The target is a cupin type-2 domain-containing protein from the Terrabacteria group.

Target sequence: MQIDPHTPTTKNPPEQFTGDVWLDRIAFPRDPGQRMVVAKVRFAPGARTAWHSHAHGQTLHIAEGTAWVKSRGGPKVEAHAGQTLYCPPNEQHWHGASADSFMEHLAMLDNADDPATTTTWLEHVTDDEYLTG

Starting minibinder sequence: GKEEIVDYMYERMKKSMFMPDFTREEFKEMLLEYLEANGIDPDDSFEELKEKIDADLRKLMVHMVKWAERR

Here is the predicted structure of the unmutated complex.
Amino acid sequence: MQIDPHTPTTKNPPEQFTGDVWLDRIAFPRDPGQRMVVAKVRFAPGARTAWHSHAHGQTLHIAEGTAWVKSRGGPKVEAHAGQTLYCPPNEQHWHGASADSFMEHLAMLDNADDPATTTTWLEHVTDDEYLTG
Amino acid sequence: GKEEIVDYMYERMKKSMFMPDFTREEFKEMLLEYLEANGIDPDDSFEELKEKIDADLRKLMVHMVKWAERR
């Protein structure tokens, strides 16, 4: 067992995010039969994902700040540090920081067999949708 | 051709933020090594290369992670 080398923080692309969002890659599949991926994602105040879904679902654990989260057709909900959210397979949703705080969460999910299909990205979340949710 | 499959796979894999981050040059070197290690002729047609790669994308993913760790 060895300590992994440090991987650099990357900035998430504007095609899939509104506002400033940074990602640290924590874990990837390293052996046959493994699928688990873990990332740490930090959102500036007001920043959020586009609408999207994950083929195998996703668990978010809020490590810092206040998250706003909404599934398509459901209410916007507020989650705080220490809380965990589960998004089922193929459920369309968005999440991000509240308007007044940075937010950081772990993202934990299984990669699909085709890694390009793990996430399906949809439309951006407008300021009006983000605020009124 | 081999440049065509490299470009196609690079752009396809870039969509996932849950993969190691590669430059195109790194991805090309990694992918050609993968093809050789698996007995896949890089001079095969684009369609043949795509089919052979698509047959086990998890194997490619593990190769990508291991390659990125040792670069």
């Amino acid at each position: 067992m060895q300590i992994d080398p440090h991987t650099p923080t990357t900035k998430n692309p504007p095609e899939q995010f509104t506002g400033d969002v940074w990602l640290d890659r924590i874990a990837f599949p390293r052996d046959p039969g493994q699928r688990m991926v873990v990332a740490k994602v930090r959102f500036a105040p007001g920043a959020r994902t586009a609408w999207h879904s994950h083929a195998h679902g996703q668990t978010l654990h809020i490590a810092e700040g206040t998250a706003w989260v909404k599934s398509r057709g459901g209410p916007k909900v507020e989650a705080h540090a220490g809380q965990t959210l589960y998004c089922p397979p193929n459920e369309q949703h968005w999440h991000g920081a509240s308007a007044d705080s940075f937010m950081e969460h772990l993202a934990m999910l299984d990669n699909a067999d085709d890694p390009a299909t793990t996430t399906t990205w949809l439309e951006h979340v407008t300021d009006d949708e983000y605020l009124t949710g | 051709g081999k440049e065509e499959i490299v470009d196609y796979m690079y752009e396809r894999m870039k969509k996932s933020m849950f993969m190691p981050d590669f430059t195109r040059e790194e991805f090309k070197e990694m992918l050609l090594e993968y093809l050789e290690a698996n007995g896949i002729d890089p001079d095969d047609s684009f369609e043949e290369l795509k089919e052979k790669i698509d047959a086990d994308l998890r194997k490619l993913m593990v190769h990508m992670v291991k390659w990125a760790e040792r670069r």

All structures and binding effects described here are computed predictions, not laboratory measurements.

Q: The first candidate changes the binder's methionine 19 to valine and arginine 58 to lysine. Met19 touches target Pro115 and hydrogen-bonds through its backbone to target Arg25, while Arg58 lies against target Arg35 and Asp113. How does it compare with the start?

A: It ranks better and becomes the working design. Val19 keeps the old contacts, and Lys58 adds a hydrogen bond to the backbone of target Pro32. Lysine stays near the positive Arg35 but no longer presses against it, which may help, though neither substitution is tested alone.

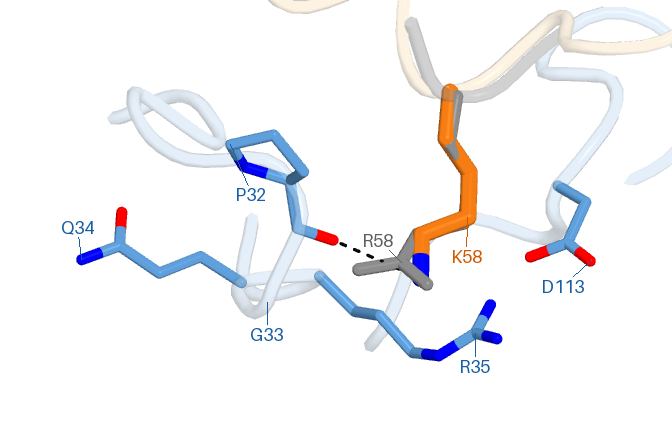
Arginine 58 to lysine, with the old side chain gray, the new one orange, and target residues including Pro32, Arg35 and Asp113 blue. Only one of the repeated predictions is pictured each time, with dashes for its possible hydrogen bonds; some don't hold up in repeat predictions, and the text doesn't count them.

Q: Binder Ser16 hydrogen-bonds to the backbone of target Pro115, and Val65, in the binder's fourth helix, rests on target Phe28. What follows from changing serine 16 to asparagine and valine 65 to asparagine?

A: A predicted gain, and both are kept. Each asparagine retains the old contacts. Asn16 adds a hydrogen bond to target Asn111, and Asn65 bonds to target Arg25 and the Pro29 backbone. Amides both donate and accept hydrogen bonds, which may outweigh the backbone bonds lost by binder residues 17 to 19.

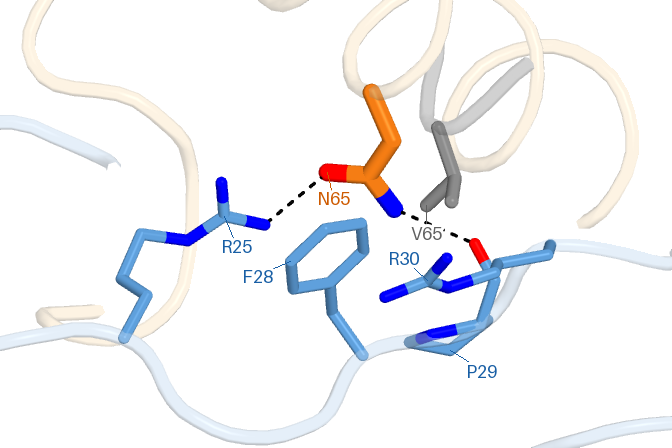
Valine 65 to asparagine, beside target Arg25, Phe28 and Pro29.

Q: Binder Pro20 touches target Arg25, and binder Glu69 touches target Phe28. How do proline 20 to aspartate and glutamate 69 to tyrosine fare?

A: The candidate ranks worse and is dropped. Asp20 meets target Pro13 instead, and Tyr69 lies against target Thr7 and Arg30. Binder Asn16 also loses contacts, so removing the rigid proline may unsettle their shared loop.

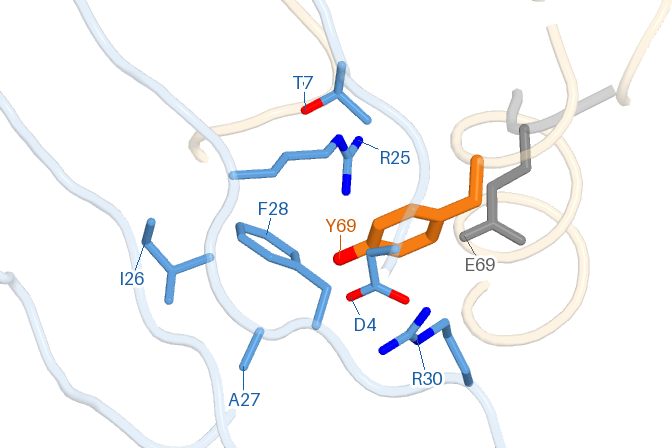
Glutamate 69 to tyrosine, near target Thr7, Phe28 and Arg30.

Q: This candidate changes methionine 17 to threonine, valine 19 to proline, aspartate 21 to asparagine and lysine 66 to glycine. On the target, the methionine touches Pro13, Phe17 and Trp121, the aspartate touches Thr10, and the valine and lysine graze Arg25 and Arg30, respectively. What happens?

A: It ranks better, and all four enter the working design. Thr17 settles against target Leu109 and Thr118 and hydrogen-bonds to Thr119. Pro19 and Asn21 keep the old contacts, while Gly66 has no lasting partner. Threonine's small polar side chain and a loop stiffened by proline are plausible contributors, but their effects cannot be separated.

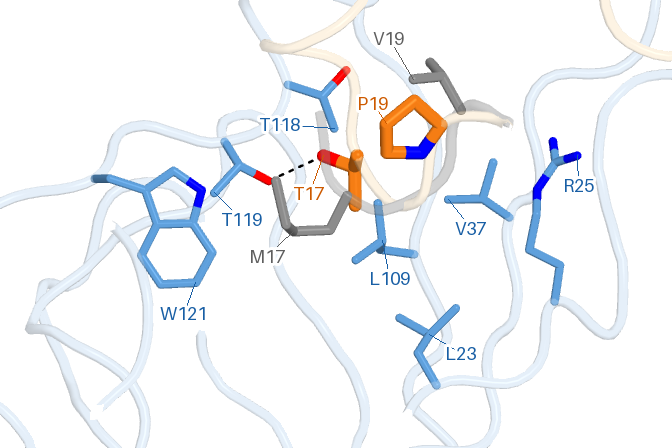
Methionine 17 to threonine and valine 19 to proline, with target Arg25, Leu109, Thr118 and Thr119.

Q: Binder Phe18 sits among target Leu23, Val37, Ala39 and Ala107. Binder Arg12 forms a salt bridge with target Asp114, Asn21 touches target Thr10, and Leu57 touches target Asp114 and Pro115. What comes of arginine 12 to asparagine, phenylalanine 18 to aspartate, asparagine 21 to threonine and leucine 57 to proline?

A: A large predicted loss, with no reliable placement of the binder, so none is kept. Likely causes include putting a charge on a hydrophobic patch, removing the salt bridge and disrupting a helix with proline.

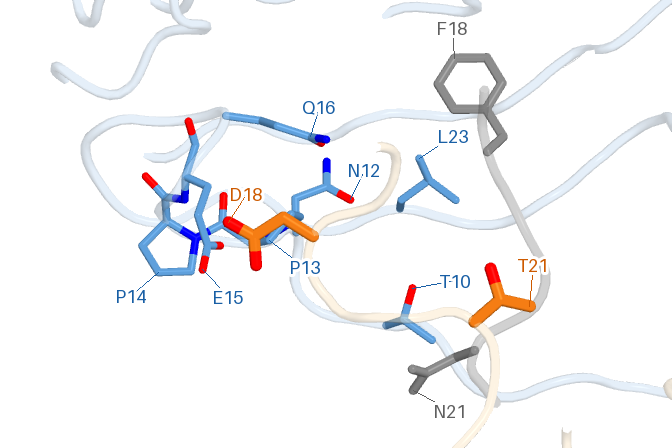
Phenylalanine 18 to aspartate and asparagine 21 to threonine, overlaid on the earlier pose near target Thr10 and Leu23.

Q: Consider lysine 15 to arginine, phenylalanine 18 to methionine, leucine 57 to tyrosine and lysine 58 to glutamate. In order, the old residues touch the target at Ala116, the hydrophobic patch, Asp114 and Pro115, and Pro32. Where does this candidate rank?

A: Far worse, and it is discarded. The complex is too uncertain to read contacts from. Flexible methionine may fill the patch less well than an aromatic ring, although any of the four substitutions could be responsible.

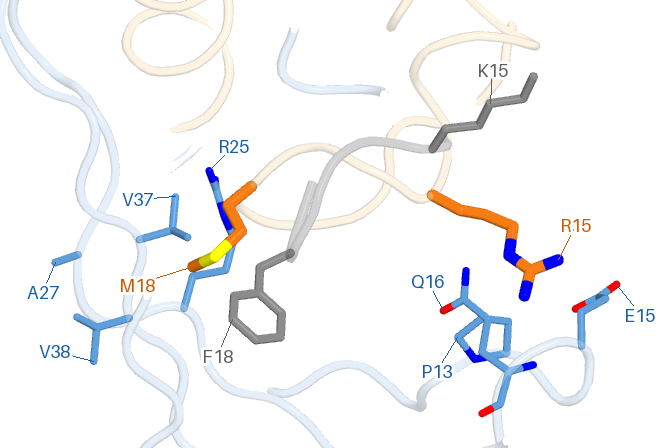
Phenylalanine 18 to methionine and lysine 15 to arginine, overlaid on the earlier pose near target Pro13, Arg25 and Val37.

Q: Binder Asn16, Thr17 and Asn65 hydrogen-bond to target Ala116, Thr119 and Arg25, respectively, and binder Glu69 pairs with target Arg30. What about asparagine 16 to leucine, threonine 17 to arginine, asparagine 65 to tyrosine and glutamate 69 to asparagine?

A: The predicted loss is large, and the working design stands. No dependable pose emerges. Replacing three compact hydrogen-bonding residues with bulkier ones probably spoils the fit.

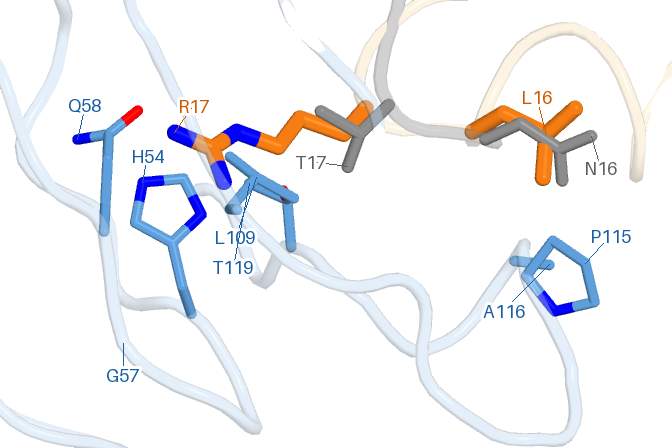
Threonine 17 to arginine and asparagine 16 to leucine, overlaid on the earlier pose near target Leu109, Pro115 and Thr119.

Q: Binder Arg12 and Leu57 contact target Asp114, binder Lys58 touches target Pro32, and binder Val62 spans target Arg30 to Pro32. What is the effect of arginine 12 to lysine, leucine 57 to aspartate, lysine 58 to leucine and valine 62 to leucine?

A: This set ranks far worse and is rejected, with the binder's position unresolved. Repulsion between the new Asp57 and target Asp114 is a reasonable suspect, but the result does not count against each substitution individually.

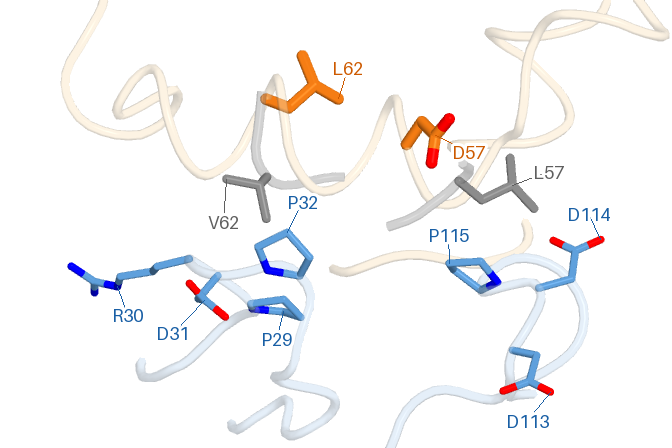
Leucine 57 to aspartate and valine 62 to leucine, overlaid on the earlier pose near target Arg30, Pro32 and Asp114.

Q: Binder Val62 lies along target Arg30 to Pro32, while binder Glu69 contacts target Phe28 and Arg30 near the negative Asp4. How do valine 62 to tryptophan and glutamate 69 to tryptophan compare?

A: The ranking is about level, so neither is adopted. Trp62 covers target Pro29 to Gly33 and hydrogen-bonds to the backbones of Asp31 and Gln34. Trp69 touches target Asp4, Thr7 and Arg30. The contacts do not explain why this broader coverage brings no predicted gain.

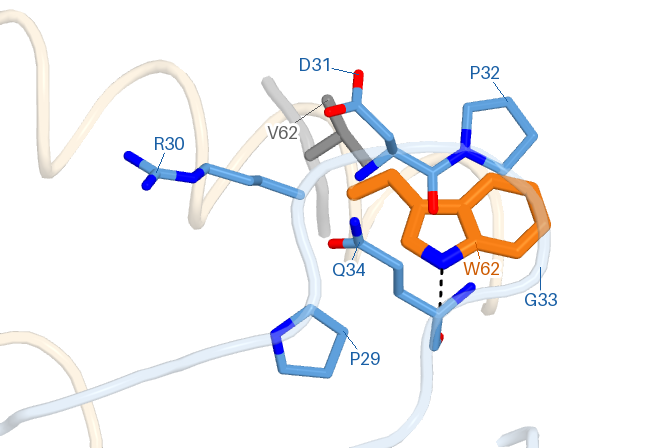
Valine 62 to tryptophan, beside target Pro29 through Gln34.

Q: A candidate combines asparagine 16 to tyrosine, isoleucine 40 to leucine, methionine 61 to arginine and asparagine 65 to tyrosine. Both asparagines hydrogen-bond to the target, Ile40 has no stable contact, and Met61 touches target Pro29 and Pro115. What results?

A: A large predicted loss, and nothing carries forward. The binder takes a different pose, with Arg61 pairing with target Glu64 and Tyr65 against target Trp22, Arg42 and Phe102. The move suggests that the original site accommodates these larger side chains poorly.

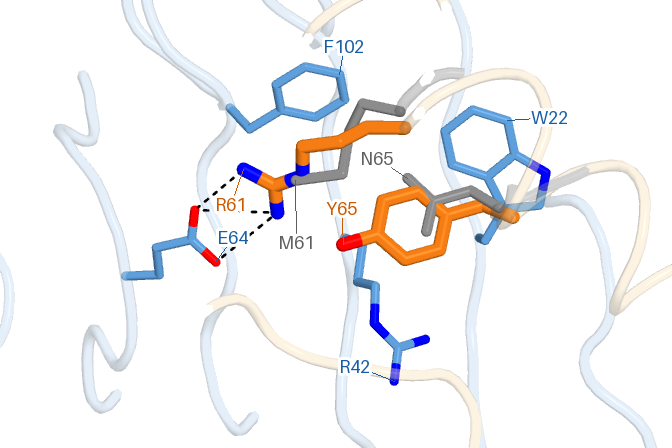
Asparagine 65 to tyrosine and methionine 61 to arginine, with the old binder overlaid on the new pose near target Trp22, Arg42, Glu64 and Phe102.

Q: Binder Lys15 and Asn16 contact target Ala116, and binder Asn65 bonds to target Arg25 and Pro29. What do lysine 15 to leucine, asparagine 16 to tyrosine and asparagine 65 to valine do?

A: Together they rank far worse and are set aside. No trustworthy pose is available, but valine's side chain cannot hydrogen-bond, and the result fits a role for one or both asparagines.

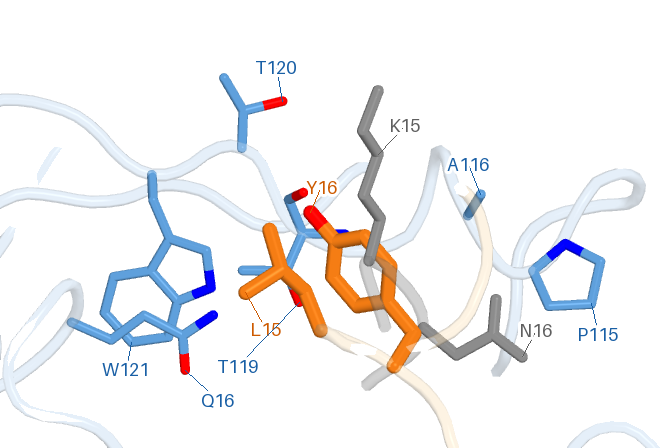
Asparagine 16 to tyrosine and lysine 15 to leucine, overlaid on the earlier pose near target Pro115, Ala116 and Trp121.

Q: Binder Asn16 touches target Pro115 and bonds to the Ala116 backbone, while binder Asn21 touches target Thr10. How do asparagine 16 to serine and asparagine 21 to tyrosine turn out?

A: They bring a large predicted loss and are not kept. Ser16 still touches target Pro115 but lacks the hydrogen bond, and Tyr21 only brushes target Thr10. Serine may be too short to reach the same partner, though the tyrosine could also contribute.

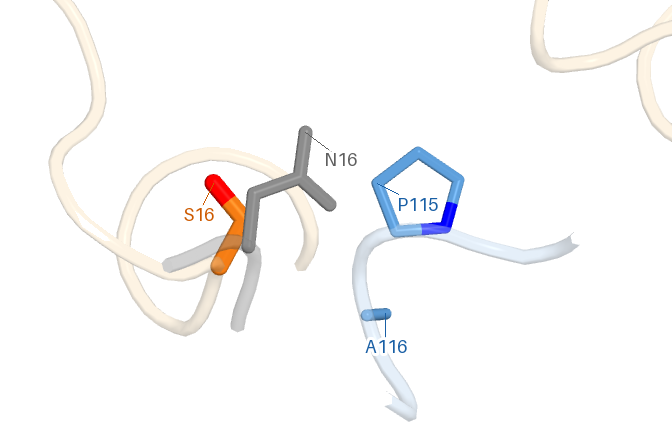
Asparagine 16 to serine, beside target Pro115 and Ala116.

Q: Binder Asn16 bonds to target Ala116, and binder Met61 lies against target Pro29 and Pro115. What if the only substitutions are asparagine 16 to tyrosine and methionine 61 to arginine?

A: The candidate ranks far worse, leaving the working design unchanged. Both new residues keep the old neighbors, but Tyr16 makes no hydrogen bond to Ala116, and Arg61 places a charge against nonpolar prolines. Similar contacts with less suitable chemistry probably account for the loss.

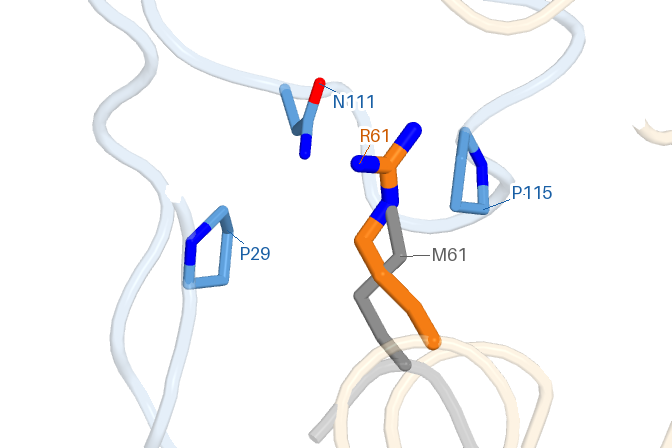
Methionine 61 to arginine, among target Pro29, Asn111 and Pro115.

Q: Binder Asp44 and Gly66 have no steady partners on the target, and binder Lys58 touches target Pro32 near Arg35. What follows from aspartate 44 to glutamate, lysine 58 to leucine and glycine 66 to valine?

A: A predicted gain, and all three join the working design. Leu58 rests on target Asp113 and Pro115, Val66 reaches target Arg30, and Glu44 remains unengaged. Relieving repulsion with target Arg35 and adding nonpolar contact may both help. Leu58 also appears in the rejected candidate containing Asp57, suggesting that its companions drive that loss.

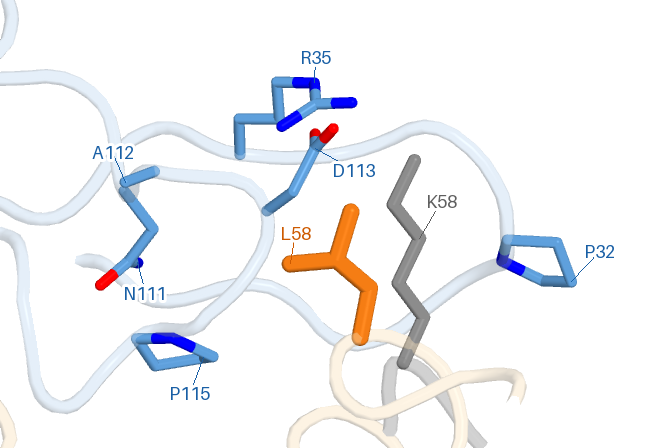
Lysine 58 to leucine, near target Arg35, Asp113 and Pro115.

Q: Binder Pro20 leans on target Arg25, and binder Glu69 touches target Phe28 near Asp4. Where do proline 20 to alanine and glutamate 69 to proline leave the design?

A: It ranks far worse, without a credible pose, and both are dropped. Alanine may loosen the loop, while proline, which lacks a backbone amide hydrogen, may distort the end of the helix.

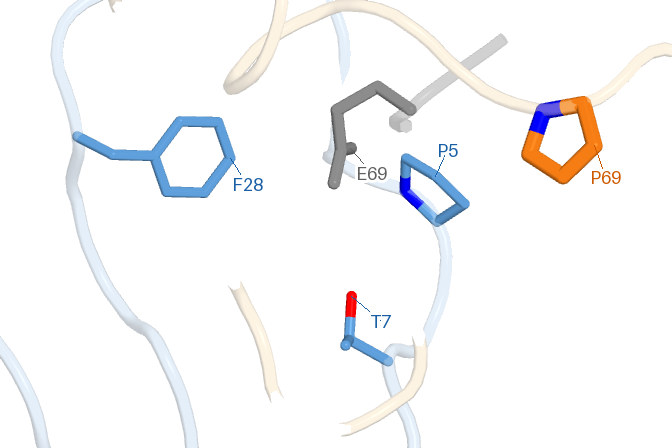
Glutamate 69 to proline, overlaid on the earlier pose near target Pro5, Thr7 and Phe28.

Q: Binder Pro19 grazes target Arg25, Asn65 bonds to target Arg25 and Pro29, and Val66 touches target Arg30. What about proline 19 to tyrosine, asparagine 65 to glutamine and valine 66 to glutamine?

A: A large predicted loss rules the candidate out, and its contacts are uncertain. Gln65 keeps an amide, but its extra length may misplace the hydrogen bonds. Losing the loop proline could matter too.

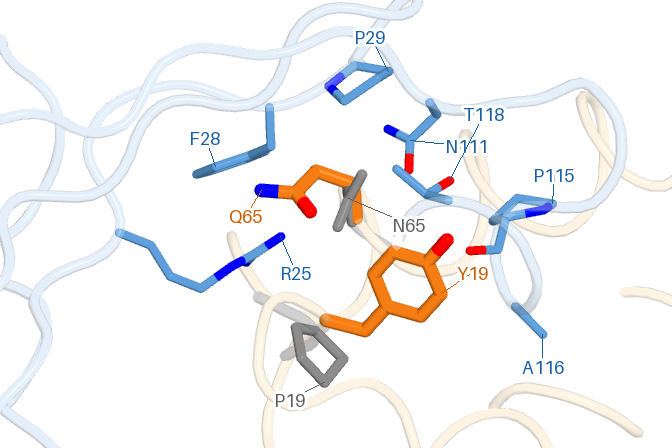
Asparagine 65 to glutamine and proline 19 to tyrosine, overlaid on the earlier pose near target Arg25, Phe28 and Pro29.

Q: Binder Thr17 bonds to target Thr119, Leu58 touches target Asp113 and Pro115, and Val66 touches target Arg30. How do threonine 17 to isoleucine, leucine 58 to arginine and valine 66 to lysine rank?

A: Far worse, so the working design stays. Ile17 touches target Leu109 and Thr118 as threonine does, but has no hydroxyl for the bond. Arg58 returns a positive charge beside target Arg35, and Lys66 scarcely reaches the likewise positive Arg30. Each could contribute.

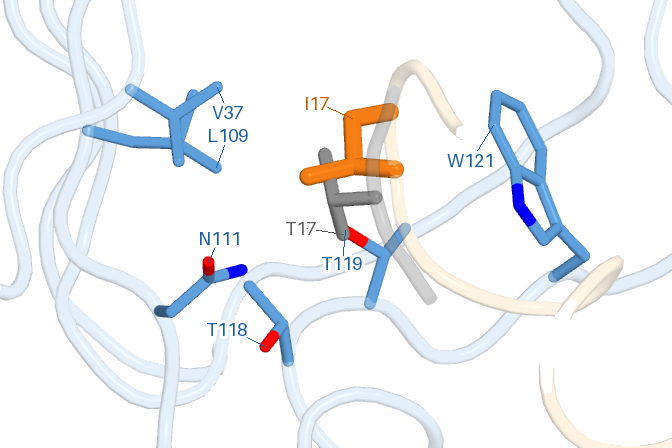
Threonine 17 to isoleucine, beside target Leu109, Thr118 and Thr119.

Q: Binder Arg12 pairs with target Asp114, and binder Met61 contacts target Pro29, Asn111 and Pro115. What happens with arginine 12 to glutamate and methionine 61 to glutamine?

A: The predicted loss is large, and neither is retained. The pose shifts, Glu12 only skims target Ala116, and Gln61 hardly touches methionine's partners. Reversing the charge removes the salt bridge, and polar glutamine probably suits the prolines less well.

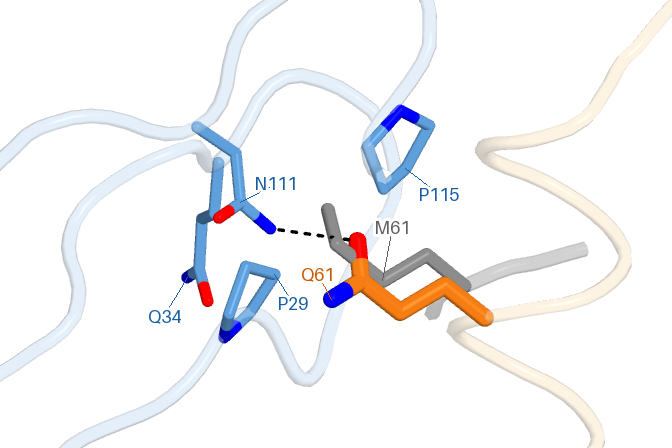
Methionine 61 to glutamine, among target Pro29, Gln34, Asn111 and Pro115.

The best design is the working design reached with Glu44, Leu58 and Val66. It also carries Asn16, Thr17, Pro19, Asn21 and Asn65, ranks far better than the start, and has a confidently predicted interface.

Final sequence: GKEEIVDYMYERMKKNTFPPNFTREEFKEMLLEYLEANGIDPDESFEELKEKIDADLLKLMVHMNVWAERR

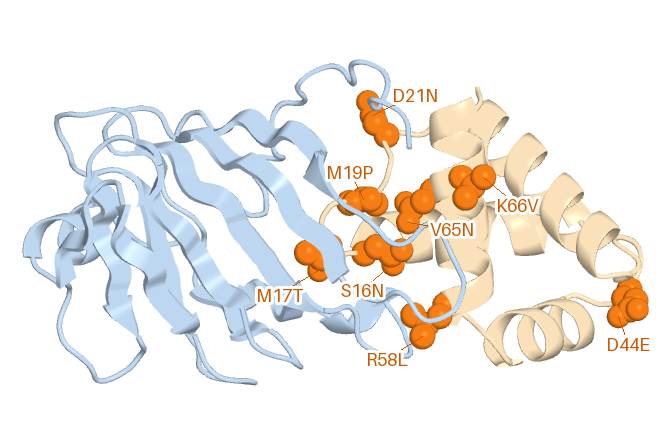
The final complex, with the target pale blue, the binder pale orange and side chains that differ from the start as orange spheres.

The predictions favor a binder that meets this target mainly with a loop and a helix, though each position's role is inferred from combined substitutions. In the binder's loop, they favor Phe18 on the hydrophobic strand surface around target Val37, with compact hydrogen-bonding neighbors: Asn16 for the target's Ala116 backbone and Thr17 for its Thr119. Prolines at 19 and 20 may hold that shape, while nearby Arg12 supplies a positive charge for target Asp114.

Along the binder's fourth helix, they favor nonpolar side chains at 57, 58, 61, 62 and 66 against the target loops around Pro29 and Pro115, with a short amide at 65 linking target Arg25 and the Pro29 backbone. They disfavor charge at binder positions 18 and 61, bulky replacements at 16 and 65, positive charge near target Arg35, negative charge near target Asp114, and proline in the helix. Extra contact from tryptophans at 62 and 69 brings no predicted advantage.